Student: A glutamate at the very end of the target chain sits in the binding site. What are we working with?

Tutor: A rhodanese-like domain-containing protein from unclassified Fulvivirgaceae, and an antibody Fv. Every structure and binding verdict here comes from computation, not experiment.

Student: The target sequence is MIKYNLKTVLLILGVIFGYCNSAKAQSIVESVTAKELNGILEKTTDVQILDVRRPTEIVTGKIPGAANIDVAEDEFWNKFKELDKDKVYYVYGNTEGKGTSAARVMKQLGFKYVYNLKGGLKEWKSNGFELE

The starting Fv is VH: EVQLLESGGRLVQPGGSLTLSCAASGFTFRDYEMSWLRQAPGKGLEWVSGIQGYYGRTYYAASVKGRFTISRDNSKNTLYLQMNSLTADDTAVYYCAKMSRDILIRNTFDYWGQGTLVTVSS VL: DIQMTQSPSTLSASVGDRVNITCRASQSVSSDFAWYQQKPGKAPKFLMYKYDRLATGVPSRFSGSGSGTEFTLTISSLQPDDFATYYCQHHRGLPYTFGQGTKVEIK

Tutor: Numbering is sequential along each chain. H: and L: mark the antibody's heavy and light chains; unprefixed residues are the target's. Each mutant is compared with the template, the best design so far.

Student: Is H:Gln52→Phe with H:Arg106→Leu harmful or helpful to the complex?

Tutor: Very harmful, in the prediction. H:Gln52 in CDR-H2 only grazes the target, while H:Arg106 in CDR-H3 hydrogen-bonds to the backbone of Val47 and Gly65. Leucine's side chain cannot do that, but the mutant has no reliable pose, so the cause is uncertain.

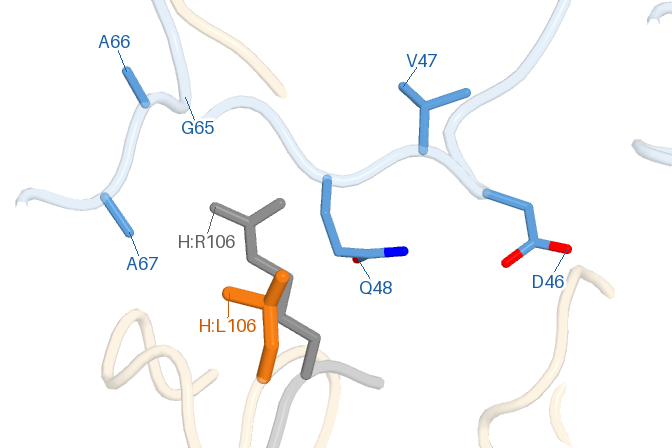
H:Arg106→Leu near Val47, Gln48 and Gly65, with the old side chain gray, the new orange and the target blue. In every panel, a dashed line is a polar contact in that particular model; the text follows the consensus of the predictions, so the two can differ.

Student: Is H:Thr58→Gly with H:Tyr59→Asp deleterious to binding?

Tutor: No, it is predicted to be advantageous, and becomes the template. In CDR-H2, H:58 has no steady contact either way, and the aspartate only brushes Thr45, where the tyrosine packed. Elsewhere, H:Asp31 gains packing on Glu132 and H:Tyr54 on Glu130, so the benefit may be indirect.

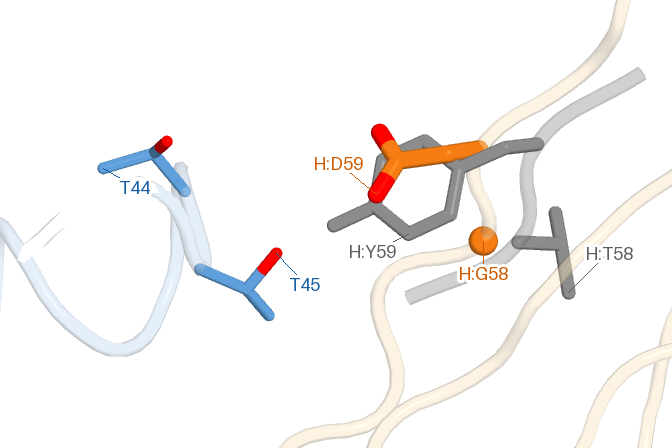
H:Thr58→Gly and H:Tyr59→Asp near Thr44 and Thr45.

Student: Would L:Asp32→Ser be preferred over the template?

Tutor: Yes, it is expected to bind better, and is kept. This CDR-L1 aspartate forms a salt bridge with Lys87 but sits close to Asp84. Serine hydrogen-bonds to Asp84 instead, and relieving that repulsion probably outweighs the lost bridge. H:Asp59 also gains hydrogen bonds to Thr44 and the Thr45 backbone.

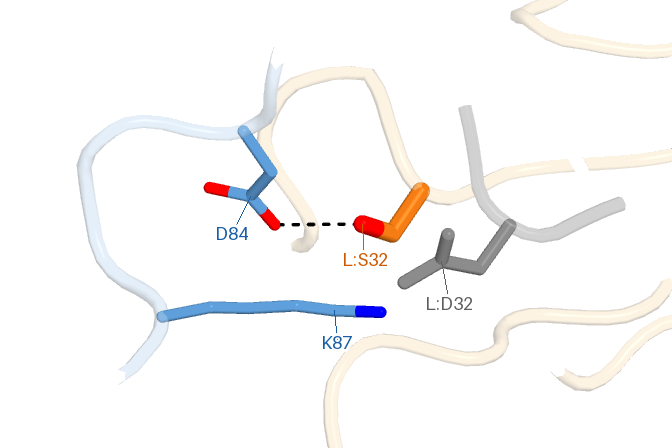
L:Asp32→Ser near Asp84 and Lys87.

Student: With H:Gly50→Ile, H:Ile51→Val, H:Arg101→Ile and L:Tyr96→Arg, is binding tightened or loosened?

Tutor: Greatly loosened, by the look of the model. H:50 and H:51 make little contact before or after. L:Arg96 gains a salt bridge with Asp46, but CDR-H3 loses the one from H:Arg101 to Glu132, and the H:Arg30 bridge to Glu130 goes too. Losing hold of the acidic tail may matter, though four mutations blur the cause.

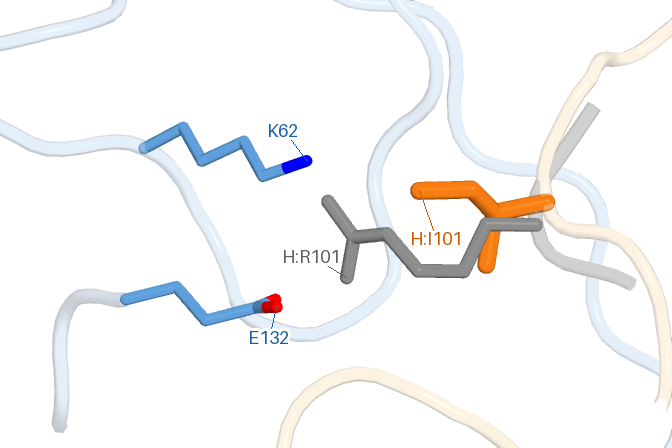
H:Arg101→Ile near Lys62 and Glu132.

Student: Does H:Arg106→Pro with L:Arg92→Lys strengthen or weaken the complex?

Tutor: It is computed to weaken it sharply. In CDR-L3, the lysine trades a hydrogen bond to the Asp86 backbone for salt bridges with Asp84 and Asp86, which looks favorable. But proline, having no donor, forfeits the bonds to the Val47 and Gly65 backbone, making it the likelier culprit.

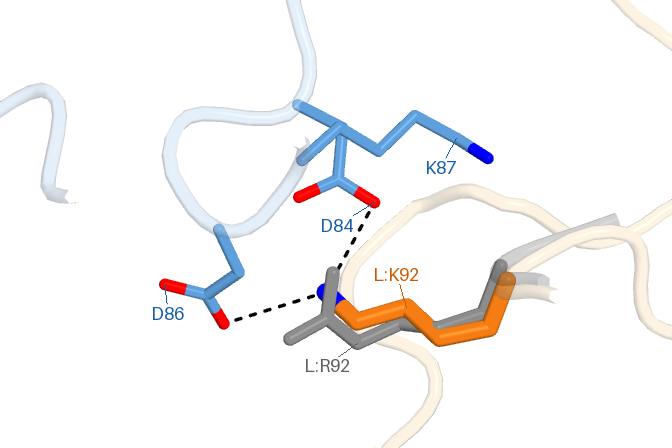
L:Arg92→Lys near Asp84, Asp86 and Lys87.

Student: Is L:Ser30→Arg with L:Tyr96→Ile harmful or helpful?

Tutor: The prediction is severe harm. In the template, L:Ser30 hydrogen-bonds to Asp84 and L:Tyr96 lightly touches Asp46. Arginine might seem suited to the nearby aspartates, but no dependable pose emerges, so contacts cannot explain the result.

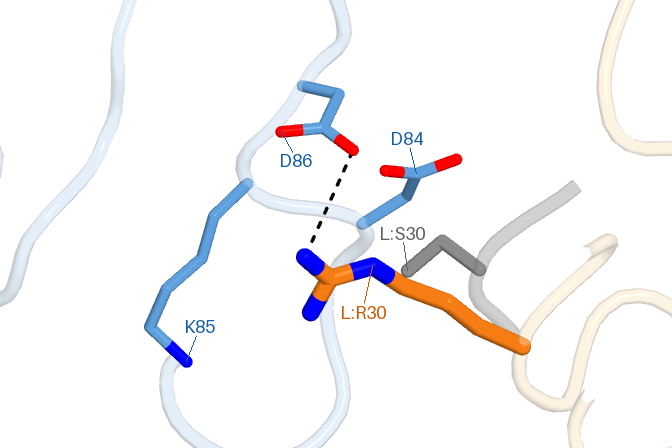
L:Ser30→Arg near Asp84, Lys85 and Asp86.

Student: Is H:Asp31→Lys with H:Tyr54→Trp deleterious?

Tutor: No, the model finds it advantageous, and both carry forward. Lysine in CDR-H1 hardly reaches Glu132, but removes a negative charge beside it. Tryptophan keeps the tyrosine's packing on Pro64 and Glu132, though not Glu130. Less repulsion or a broader ring against the proline could be responsible.

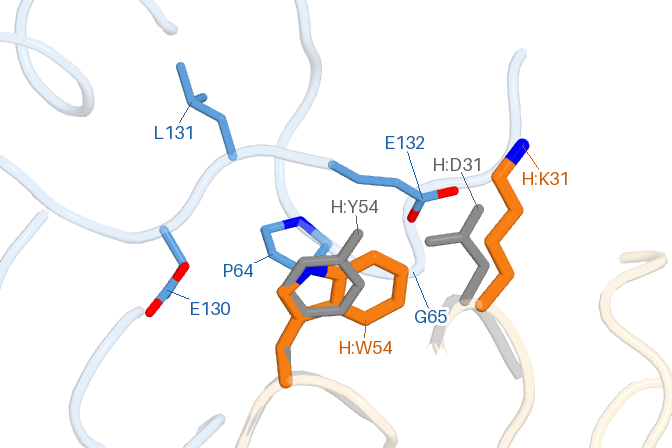
H:Asp31→Lys and H:Tyr54→Trp near Pro64, Glu130 and Glu132.

Student: Would H:Glu33→Asp with H:Arg57→Lys be preferred?

Tutor: No, the template is predicted to bind better. The shorter acid in CDR-H1 loses its hydrogen bond and packing with Thr45. The lysine still packs on Glu42 and adds Lys43. H:Gln52 switches backbone partners and H:Tyr55 loses its bond to Asn38, suggesting that CDR-H2 sits less well.

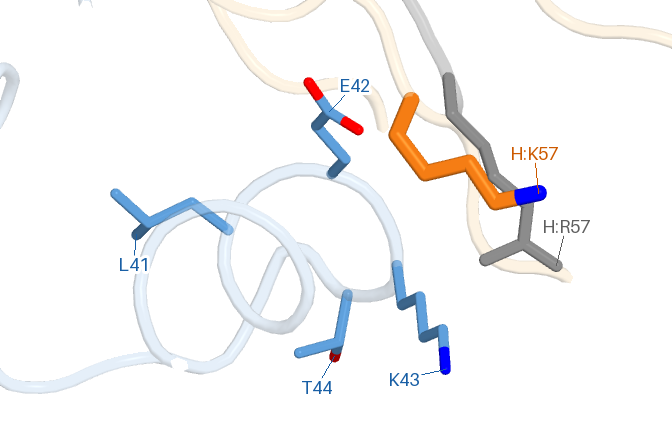
H:Arg57→Lys near Glu42 and Lys43.

Student: With H:Arg30→Ile, H:Glu33→Asp, H:Gln52→Arg and H:Arg57→Lys, is binding tightened or loosened?

Tutor: Tightened, going by the model, and all four are kept. H:Asp33 packs on Thr45 and H:Lys57 on Glu42. That pair fared worse alone, so the other two make the difference. H:Ile30 gives up a salt bridge with Glu130. H:Arg52 still packs on Thr45, adds Leu41, and bonds to the backbone of Val47 instead of Thr45. Its longer reach is the more plausible benefit.

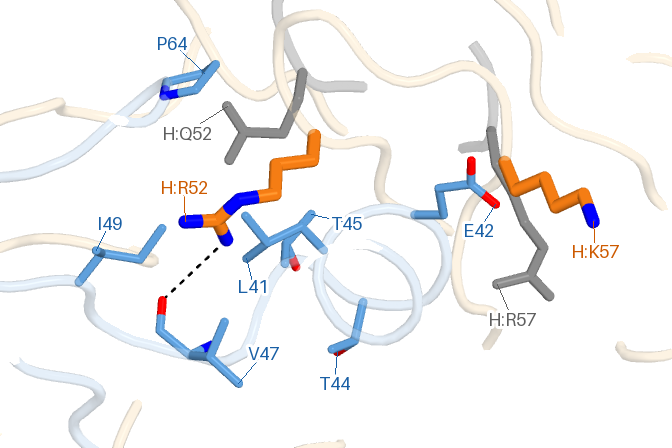
H:Gln52→Arg and H:Arg57→Lys near Leu41, Glu42, Thr45 and Val47.

Student: Does H:Lys31→Arg with H:Gly50→Tyr strengthen or weaken the complex?

Tutor: It weakens the modelled complex greatly. Both go from glancing to firm contact: the arginine bridges to Glu132, though near positive Lys62, and the tyrosine packs on Thr45 and bonds to its backbone. Yet H:Asp33, H:Tyr55 and H:Asp59 each lose a contact. Bulk at H:50 may crowd its neighbors, which would also fit the isoleucine mutant.

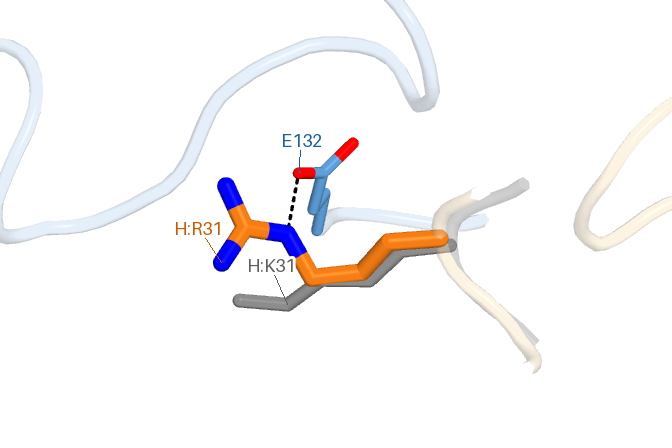
H:Lys31→Arg near Glu132.

Student: Is H:Trp54→Phe with H:Asp59→Tyr harmful or helpful?

Tutor: Predicted to be very harmful. Phenylalanine keeps Pro64 and Glu132 but misses Glu130, which the tryptophan now reaches. Tyrosine packs on Thr45 in place of aspartate's hydrogen bonds to Thr44 and Thr45, and H:Arg52 leaves Val47. A small acceptor at H:59 seems to suit these threonines, though H:54 may share the blame.

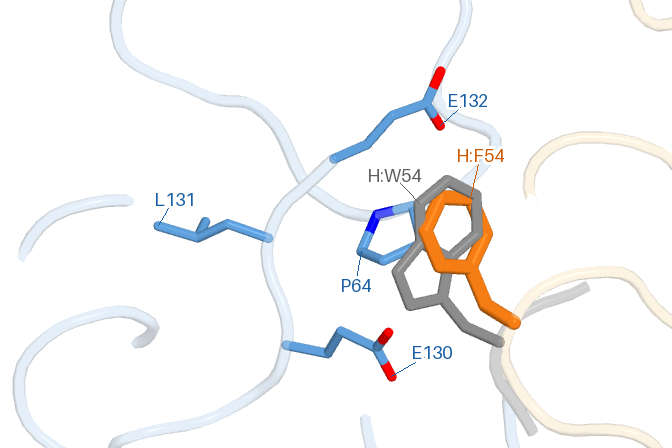
H:Trp54→Phe near Pro64, Glu130 and Glu132.

Student: Is H:Lys57→Tyr with H:Arg106→Thr deleterious?

Tutor: Yes, deleterious as computed. The tyrosine scarcely meets Glu42, where lysine packed. Threonine bonds to Lys87 and packs on Gln48, but lacks arginine's hydrogen bonds to Gln48 and the Thr45 backbone, presumably being too short. L:Lys50 also loses its salt bridge with Glu82.

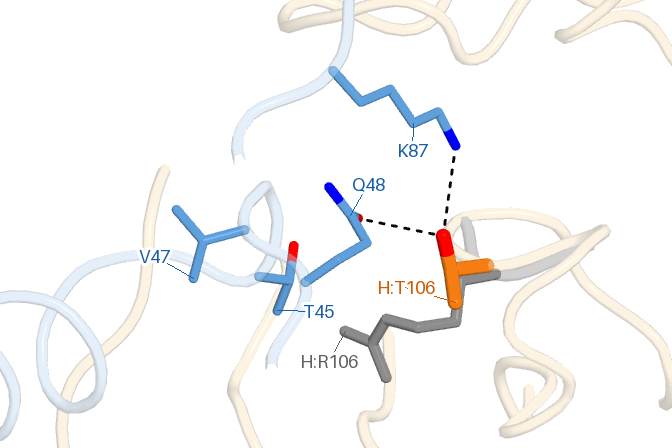
H:Arg106→Thr near Thr45, Gln48 and Lys87.

Student: Would H:Gly58→Glu with L:Leu94→Gln be preferred?

Tutor: No, the template is expected to bind far better. Glycine skims Glu42 and Lys43, while glutamate finds no steady partner. In CDR-L3, leucine packs on Asp46 and bonds to it through its own backbone; glutamine exchanges both for a bond to Thr45. H:Arg52 and H:Tyr55 lose bonds too, so the disturbance seems to spread.

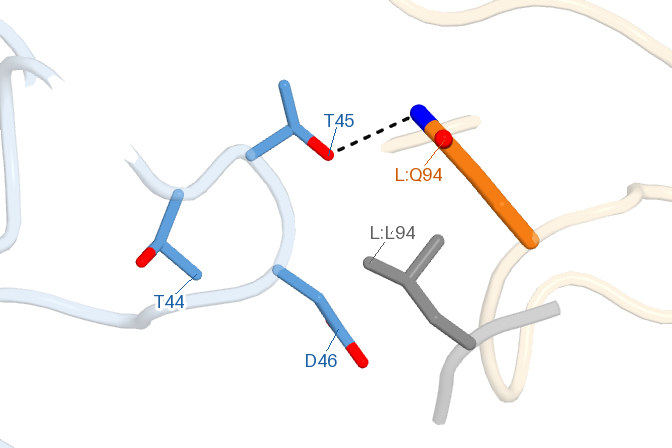
L:Leu94→Gln near Thr45 and Asp46.

Student: With H:Met99→Asp and L:Ser30→Asn, is binding tightened or loosened?

Tutor: Tightened, to judge by the prediction, giving a new template. H:99 in CDR-H3 stops packing on Thr45. L:Ser30 by now only brushes Asp84 and Asp86, whereas asparagine hydrogen-bonds to both. Its amide plausibly drives the gain, though H:Arg52 and H:Arg106 also add bonds to the Thr44 and Val47 backbone, respectively.

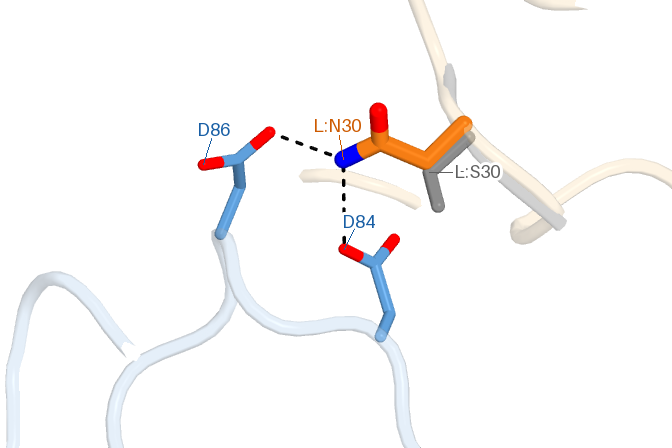
L:Ser30→Asn near Asp84 and Asp86.

Student: Does H:Leu104→Phe with H:Arg106→Tyr strengthen or weaken the complex?

Tutor: It is predicted to weaken it greatly. Phenylalanine extends CDR-H3's packing from Glu82 to Lys79 and Leu83. Tyrosine packs on Gln48 and bonds to the Gly65 backbone, but the arginine's bonds to Thr45, Val47, Gln48 and Lys87 vanish. Extra packing apparently cannot replace that network.

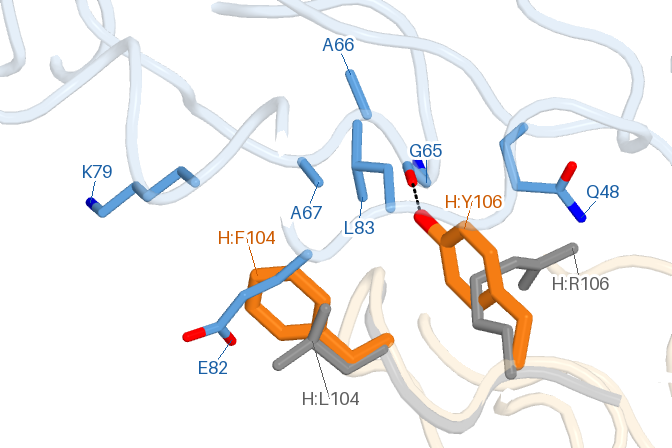
H:Leu104→Phe and H:Arg106→Tyr near Gln48, Gly65, Glu82 and Leu83.

Student: Which design is best overall?

Tutor: The template completed by H:Met99→Asp and L:Ser30→Asn. It is predicted to bind far better than the start, with a confidently modelled interface.

Its sequence is VH: EVQLLESGGRLVQPGGSLTLSCAASGFTFIKYDMSWLRQAPGKGLEWVSGIRGWYGKGDYAASVKGRFTISRDNSKNTLYLQMNSLTADDTAVYYCAKDSRDILIRNTFDYWGQGTLVTVSS VL: DIQMTQSPSTLSASVGDRVNITCRASQSVNSSFAWYQQKPGKAPKFLMYKYDRLATGVPSRFSGSGSGTEFTLTISSLQPDDFATYYCQHHRGLPYTFGQGTKVEIK

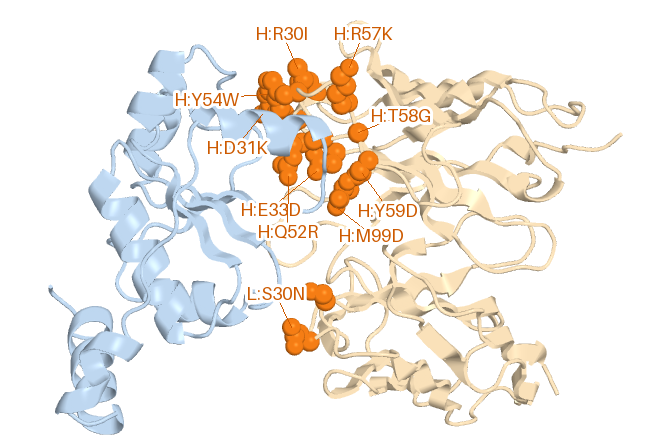
The final complex, with the target pale blue, the binder pale orange and side chains that differ from the start as orange spheres.

Student: So what does this target want from a binder?

Tutor: The predictions favor long hydrogen-bond donors, H:Arg52 and H:Arg106, against the backbone from Thr44 to Val47. Every mutant replacing H:Arg106 fares worse, although each carries another mutation. Around that loop, they favor small H:Asp59, room at H:Gly50, and L:Leu94 and L:Tyr96 on Asp46.

Asp84 and Asp86 suit compact neutral donors, L:Asn30 and L:Ser32. Pro64 and the acidic tail suit a broad ring, H:Trp54, with positive H:Arg101 bridging to Glu132. H:Tyr55 on Asn38 and Leu41, and H:Ile103 on Leu50, Ala67 and Leu83, are retained but never varied.

The models argue against acids facing Asp84 or Glu132, bulk at H:50 or H:59, and gaining a local contact at the cost of the surrounding hydrogen bonds.